Interviewer: The target is a DUF433 domain-containing protein from the Terrabacteria group.

Target sequence: MDAHPGIIFRPGPGGRRAGLPGGPDVWEVVRVLRDIEARDEAAIEKTAKLTGLAVYQARTAARYYQEFTNEVDAWIAEVDRQAEEAYPHRTAR

Starting minibinder: MSKLEEFLEMARNNPEEFREIVEEELEKNGGIIMAVLDDLAKEFLGDEAENYEAGRLVKSIVYLVIKEIRREQ

Modelled complex:
């Protein structure tokens, strides 16, 4: 399998968990990206700022997400389910 | 009892104090979410943070709190 530039793979569901070398997993970055009200390049730049990544790293995670949307969304959904089960404190309004 | 269970008990029983800890860590780290998650996972779990699943759970719970804080700003 050819490498995805700027991506390494760690064990996870489906036999892999995409991540940034020396940095967070792609799902961690995409979770932030999905929660931002901005779109396109502005969303990538804000994500980089909020995660402490270089812009190109945030863009790399976003491009991986575009190609492997279901894989990344499944990771986030499972992580969210586990967190909410363990900490059922609801957000205040 | 494990560090993870101690964290869960503290967070569940002391949600306002837990939120204050997260707020203080956010200010310390200039709002950089990943730094907060990494620092707090290590603070709460110590060496158990090396267990990916335990670290991930603590980080995800802290992230829920971070989202709440940011929504109110």
């Amino acid at each position: 399998m050819d490498a995805h530039p700027g991506i390494i793979f760690r064990p996870g569901p489906g036999g892999r968990r995409a991540g940034l070398p020396g940095g967070p997993d792609v799902w961690e970055v995409v979770r932030v990206l999905r929660d931002i009200e901005a779109r396109d390049e502005a969303a990538i730049e804000k994500t980089a700022k909020l995660t402490g990544l270089a812009v190109y790293q945030a863009r790399t995670a976003a491009r991986y997400y575009q190609e492997f949307t279901n894989e990344v969304d499944a990771w986030i959904a499972e992580v969210d389910r586990q967190a909410e089960e363990a900490y059922p404190h609801r957000t205040a309004r | 009892m494990s560090k993870l269970e101690e964290f869960l008990e503290m967070a569940r029983n002391n949600p306002e104090e837990f939120r204050e800890i997260v707020e203080e860590e956010l200010e310390k780290n200039g709002g950089i979410i990943m730094a907060v998650l990494d620092d707090l996972a290590k603070e709460f779990l110590g060496d158990e943070a090396e267990n990916y699943e335990a670290g991930r759970l603590v980080k995800s719970i802290v992230y829920l709190v971070i989202k709440e804080i940011r929504r109110e700003q």

All structures and binding effects discussed here are computed predictions, not experimental measurements.

How does the binder fare with F18I+I33F?

Designer: It ranks lower, so the starting design remains the parent sequence. Binder Phe18 in helix 2 rests against target Tyr87, a contact isoleucine loses. In helix 3, Phe33 keeps the packing against target Val32 and Leu50 and the backbone hydrogen bond to Leu50. The lost aromatic contact is a plausible cause, though the edits aren't separated.

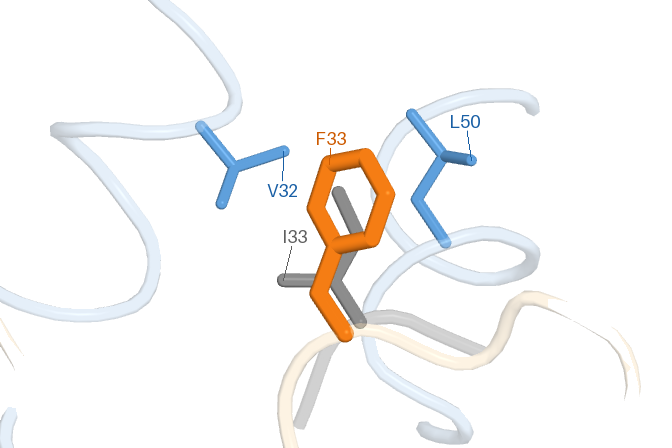
I33F beside target Val32 and Leu50, with the old side chain gray, the new one orange and target residues blue. In every panel, a dashed line is a polar contact in that particular model; the discussion ignores those that don't recur across predictions.

Interviewer: What about A11V+Y63Q?

Designer: That mutant is predicted to bind far more weakly. Binder position 11 in helix 1 meets target Tyr87 either way. Tyr63 in helix 4 lies against target Arg31, Val32 and Asp35 and hydrogen-bonds to Asp35, whereas glutamine engages only Arg31. It probably cannot replace the ring's broad surface.

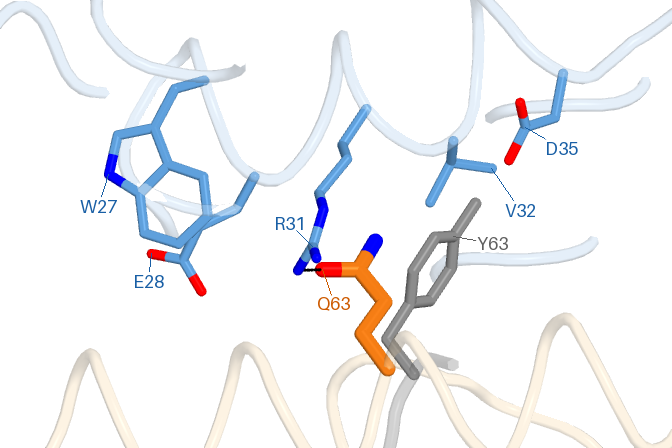
Y63Q with target Arg31, Val32 and Asp35.

Interviewer: And M34L+R70M?

Designer: It ranks about the same and isn't kept. In helix 3, Leu34 retains methionine's contacts with target Pro24 and Thr51 but drops Glu28. In helix 4, replacing Arg70 removes a positive charge near target Lys46, along with packing against Leu50. Those effects may cancel.

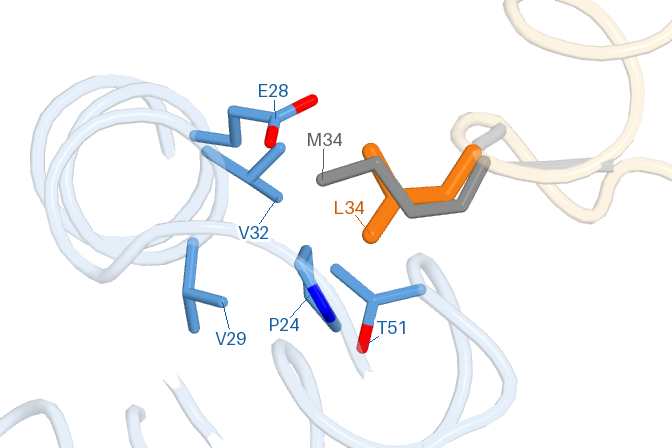
M34L with target Pro24, Glu28 and Thr51.

Interviewer: What happens with I32N+M34L?

Designer: This mutant ranks higher and becomes the parent sequence. Ile32, in a binder loop, only grazes the target from Lys49 to Gly52, while asparagine settles against Thr51. Binder Leu34 again contacts target Pro24 and Thr51. A small polar residue may suit this loop, but neither edit is tried alone.

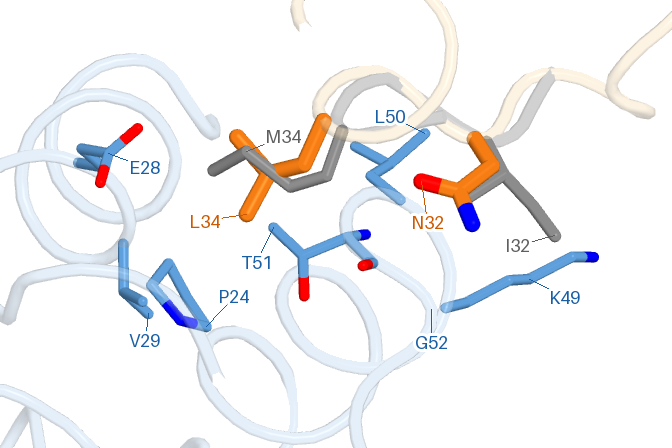
I32N+M34L with target Pro24, Glu28, Leu50 and Thr51.

Interviewer: How does E43Y+R56V compare?

Designer: It is superior by the score, and both edits join I32N+M34L in the parent sequence. Position 43 in helix 3 has no lasting target contact before or after. In helix 4, Val56 keeps arginine's packing against target Trp27 and Val79 but gives up the hydrogen bond to Gln82. Target Glu28 gains a salt bridge with binder Lys59, though binder Asp38 also brings a like charge close. A compact nonpolar side chain may suit the Trp27 patch, but the credit belongs to the pair.

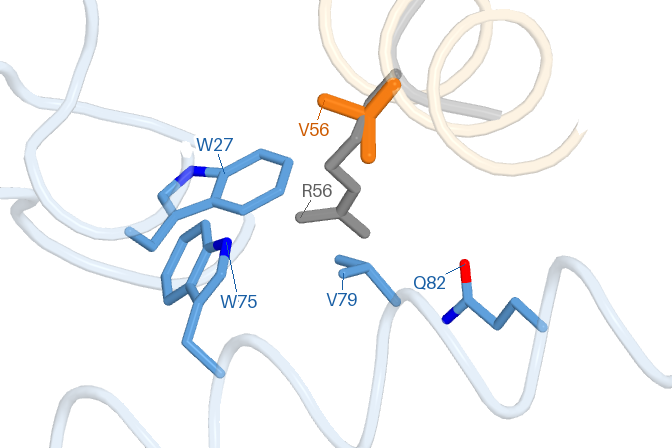
R56V with target Trp27, Trp75, Val79 and Gln82.

Interviewer: What does L37Q+A54E do?

Designer: It is predicted to be harmless, with no gain to carry forward. Position 37 in helix 3 only brushes target Arg31 with either side chain, and position 54 in helix 4 makes no stable contact. A salt bridge appears between binder Lys67 and target Asp35 without lifting the rank.

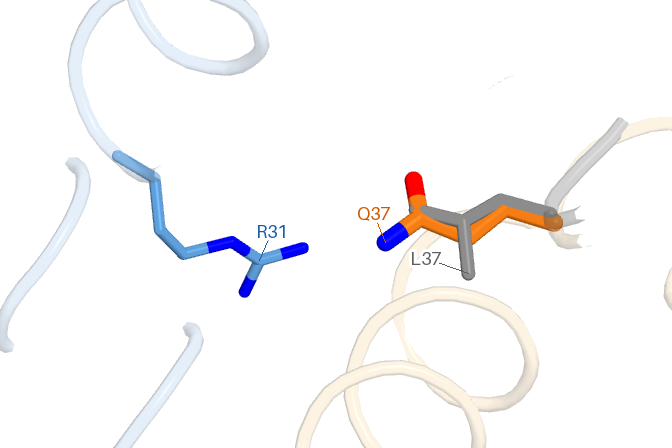
L37Q beside target Arg31.

Interviewer: And S60Y+E68W?

Designer: That pair ranks far lower. Both positions are in helix 4. Ser60 hydrogen-bonds to target Arg31, while tyrosine presses against Arg31, Val79, Asp80 and Ala83 and bonds to Asp80. Binder Glu68 hardly reaches target Arg90, and tryptophan meets Thr91. Despite these additions, binder Leu64 loses target Ala83 and Glu84, suggesting that the extra bulk disturbs how the helix sits.

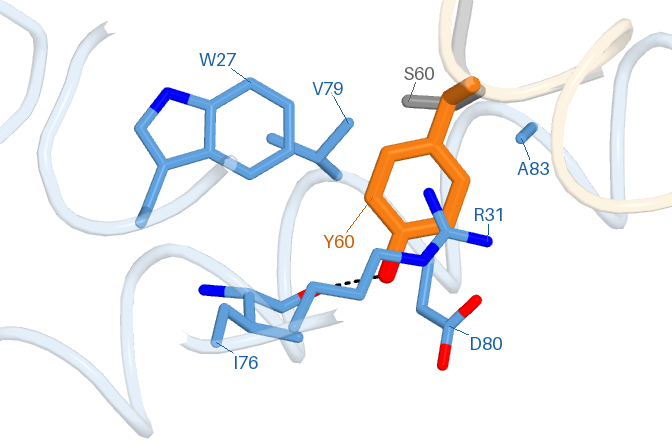
S60Y with target Arg31, Val79, Asp80 and Ala83.

Interviewer: What is the prediction for L8F+F18W?

Designer: It is predicted to be very damaging. In helix 1, Phe8 firms up leucine's marginal contact with target Ala86. Binder Trp18 hydrogen-bonds to target Tyr87 in place of phenylalanine's packing, and binder Arg12 loses its bond to the backbone of target Ala86. The larger rings may fit poorly here.

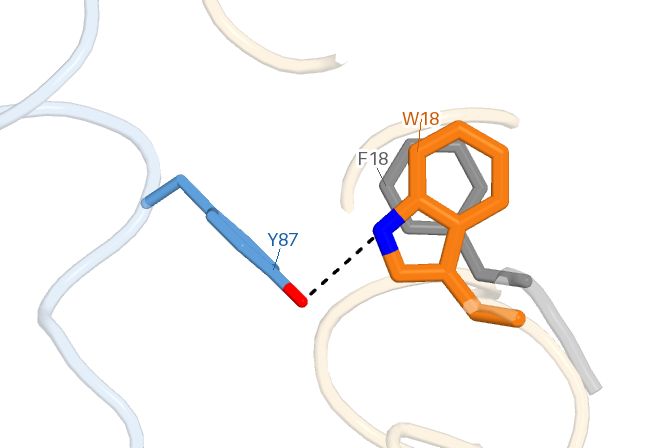
F18W beside target Tyr87.

Interviewer: How about R12G+E16Y?

Designer: The rank is essentially unchanged, so the parent sequence stays. Arg12 in helix 1 bonds to the backbone of target Ala86 and leans on His89, whereas glycine bonds to His89 through its own backbone. In helix 2, Tyr16 reaches target Thr91, where glutamate has no regular partner. The new contacts may offset the lost ones.

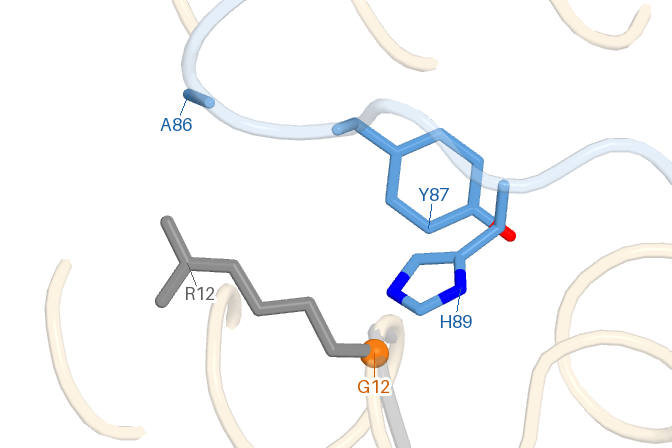
R12G with target Ala86, Tyr87 and His89.

Interviewer: Where does P15T+L57V land?

Designer: It is inferior by the score. Position 15 in helix 2 only skims the target as either residue. Leu57 in helix 4 nestles against target Gln82, Ala83 and Ala86, while the shorter valine scarcely reaches Gln82 and Ala86. Lost reach is a likely cause, although replacing proline could also alter the binder's shape.

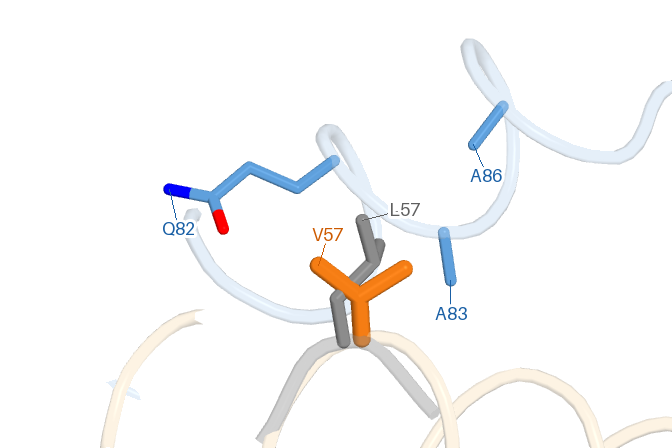
L57V with target Gln82, Ala83 and Ala86.

Interviewer: And Y52Q+L64V?

Designer: Predicted binding is much weaker. Tyr52 in helix 4 hydrogen-bonds to target Arg17, Asp25 and Trp27 and lies against Arg17, and glutamine loses that network. Farther along the helix, valine loses Leu64's contacts with target Ala83 and Glu84. Either loss could matter, and their shares are unknown.

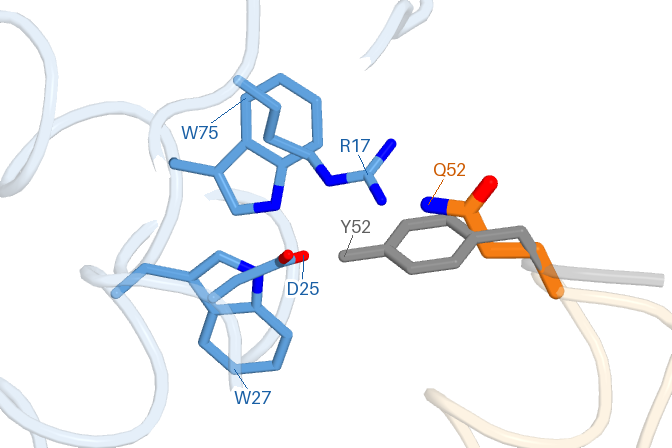
Y52Q with target Arg17, Asp25, Trp27 and Trp75.

Interviewer: What comes of A11L+E53D?

Designer: The mutant ranks lower. Binder Leu11 keeps target Tyr87 and adds Pro88, but binder Phe18 loses Tyr87, and binder Arg12 loses its bond to target Ala86. Leucine may crowd its neighbours. In helix 4, shortening Glu53 to aspartate also leaves little contact with target Pro13.

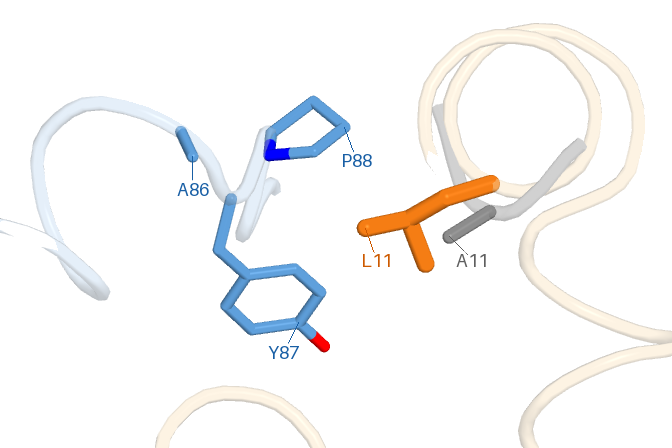
A11L with target Ala86, Tyr87 and Pro88.

Interviewer: How does L64I+R70K fare?

Designer: It is predicted to be tolerated, ranking level with the parent sequence, which stays. Binder Ile64 preserves the packing against target Ala83 and Glu84 and adds Tyr87. Binder Lys70 stays positive but, unlike arginine, only grazes target Leu50. Isoleucine seems to supply enough nonpolar bulk to stand in for leucine.

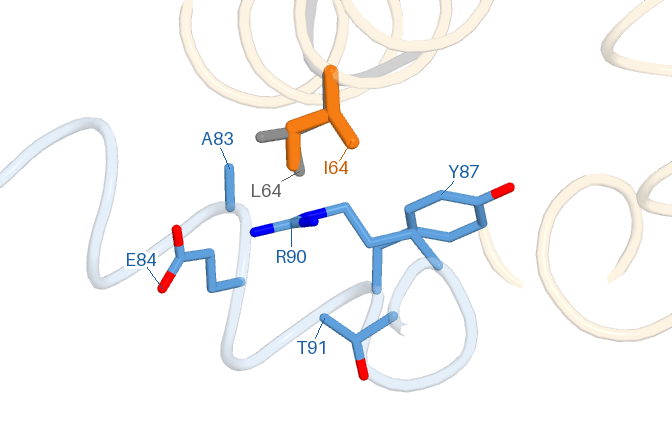
L64I with target Ala83, Glu84 and Tyr87.

Interviewer: What about L34M+L57T?

Designer: It is far inferior by the score. Restoring binder Met34 regains target Glu28, but binder Thr57 loses leucine's hold on target Gln82, Ala83 and Ala86. Binder Asn32 and Ile33 also slip from target Thr51 and Val32, respectively. Like valine, threonine is probably too short for position 57, and both favor helices less than leucine does. The reversion may contribute too.

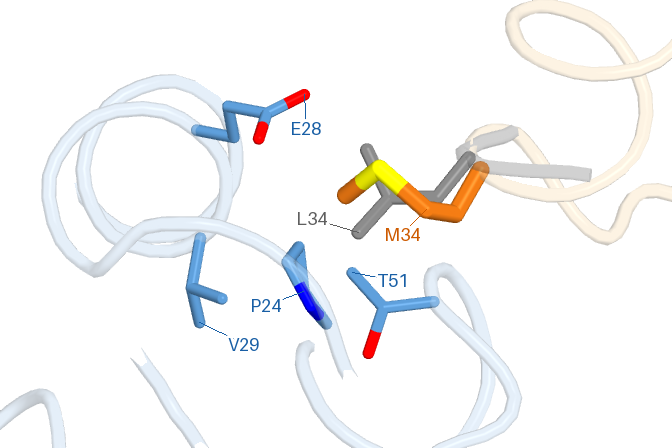
L34M with target Pro24, Glu28 and Thr51.

Interviewer: And G31T+N32D?

Designer: These loop edits are predicted to be harmful. Binder position 31 stays at the fringe of target Leu50, Asp32 loses asparagine's packing against target Thr51, and binder Ile33 loses target Val32. The loop may need glycine's flexibility, an uncharged residue at 32, or both.

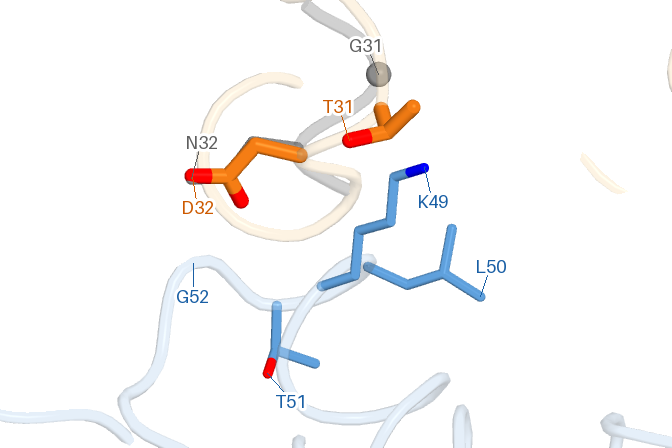
G31T+N32D with target Lys49, Leu50, Thr51 and Gly52.

Interviewer: What does L8E+L64A give?

Designer: It is predicted to bind more weakly. Binder position 8 remains only just within reach of target Ala86, while Ala64 loses leucine's packing against target Ala83 and Glu84. That fits a need for bulk at 64, although a new charge at 8 could also unsettle the binder.

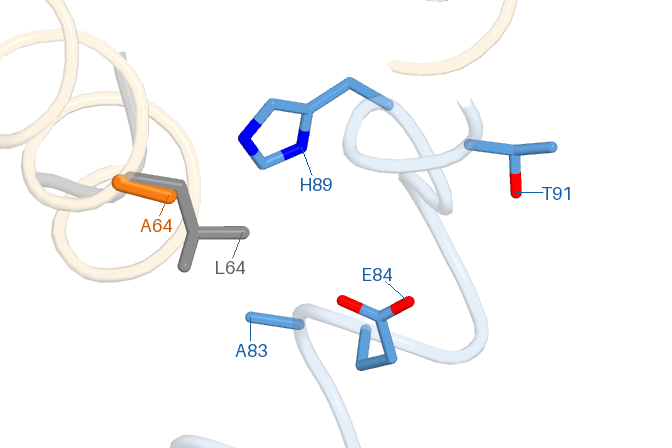
L64A with target Ala83 and Glu84.

Interviewer: How does A54N+R70M compare?

Designer: It ranks about level and isn't adopted. Binder position 54 still has no lasting target contact. Binder Met70 again sheds both arginine's like-charge pairing with target Lys46 and its contact with Leu50, possibly an even trade.

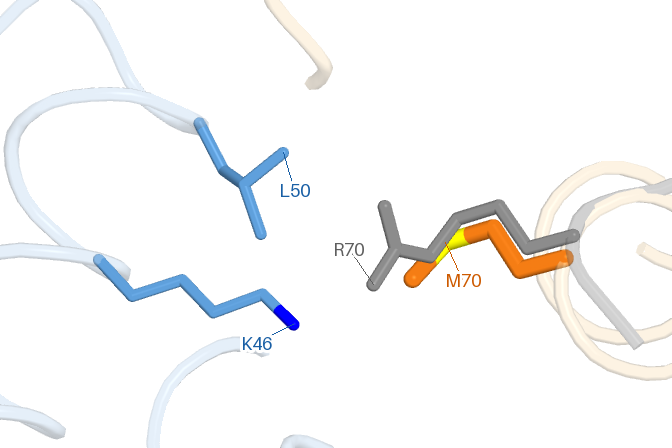
R70M with target Lys46 and Leu50.

Interviewer: And E16D+R70M?

Designer: That is predicted to be harmless, and the parent sequence stays. Binder Asp16 forms a salt bridge to target Arg93 that glutamate lacks, while Met70 sheds the charge near target Lys46 and only brushes Leu50. A salt bridge to the very end of the target chain may be worth little.

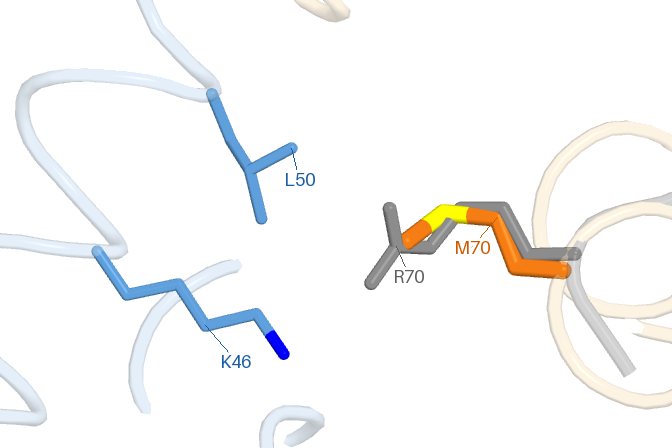
R70M beside target Lys46 and Leu50.

Interviewer: What happens with I33V+L64R?

Designer: It ranks lower. Binder Val33 keeps the backbone bond to target Leu50 but loses isoleucine's contact with Val32. Binder Arg64 retains the packing against target Ala83 and Glu84, adding a hydrogen bond to the Ala83 backbone and a salt bridge to Glu84. The lost packing at 33, or the cost of partly burying a charge, may outweigh those gains.

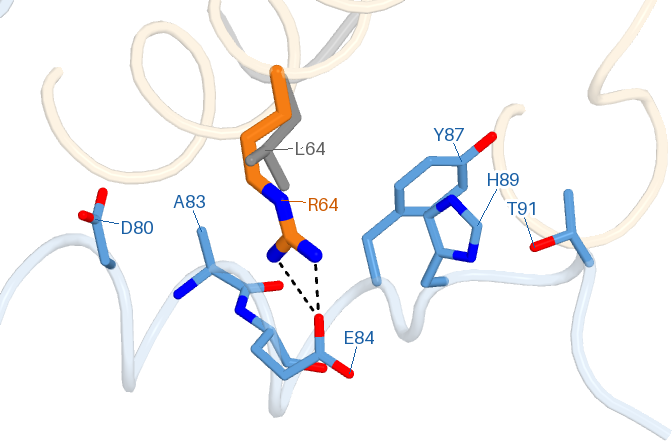
L64R with target Ala83, Glu84 and Tyr87.

Interviewer: Which design ranks highest overall?

Designer: The one carrying I32N+M34L+E43Y+R56V. It ranks far higher than the start, and its interface is predicted with confidence.

Final sequence: MSKLEEFLEMARNNPEEFREIVEEELEKNGGNILAVLDDLAKYFLGDEAENYEAGVLVKSIVYLVIKEIRREQ

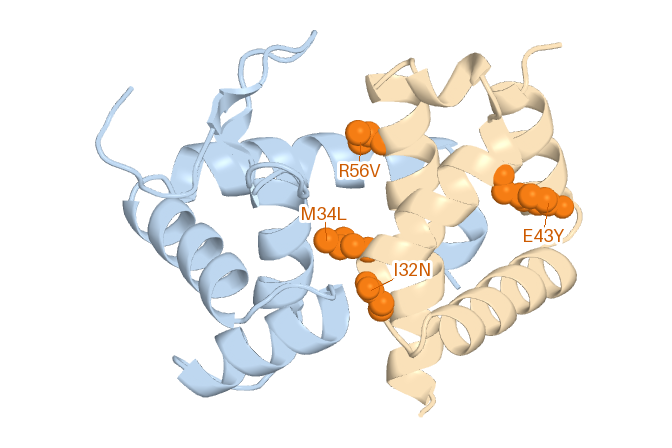
The whole final complex, with the target pale blue, the binder pale orange and side chains that differ from the start as orange spheres.

Interviewer: What does this target want from a binder?

Designer: Since the edits come in pairs, preferences at single positions are inferences. Binder helix 4 carries much of the interface. The predictions favor Tyr52 for hydrogen bonds to target Arg17, Asp25 and Trp27, and Tyr63 to cover target Arg31 and Asp35. They also favor nonpolar side chains of the right length: Val56 against target Trp27 and Val79, Leu57 against target Gln82, Ala83 and Ala86, and leucine or isoleucine at 64 against target Ala83 and Glu84. Between these, a small Ser60 bonds to target Arg31.

Around target Tyr87, the favored binder residues are a small Ala11 and an aromatic Phe18, alongside the untested Ile61. Near target Pro24, Val32, Leu50 and Thr51, the favored binder stretch is a flexible Gly31, a neutral Asn32, and nonpolar Ile33 and Leu34. Binder Tyr43 is carried along with no contact to explain its role, while positions 12, 16, 37, 54 and 70 tolerate the replacements tried.

The predictions argue against enlarging binder positions 11 and 60, replacing the rings at 18, 52 and 63, shortening 57 or 64, and putting aspartate at 32 or arginine at 64. They tend to favor preserving the existing close fit over adding hydrogen bonds or salt bridges at its expense.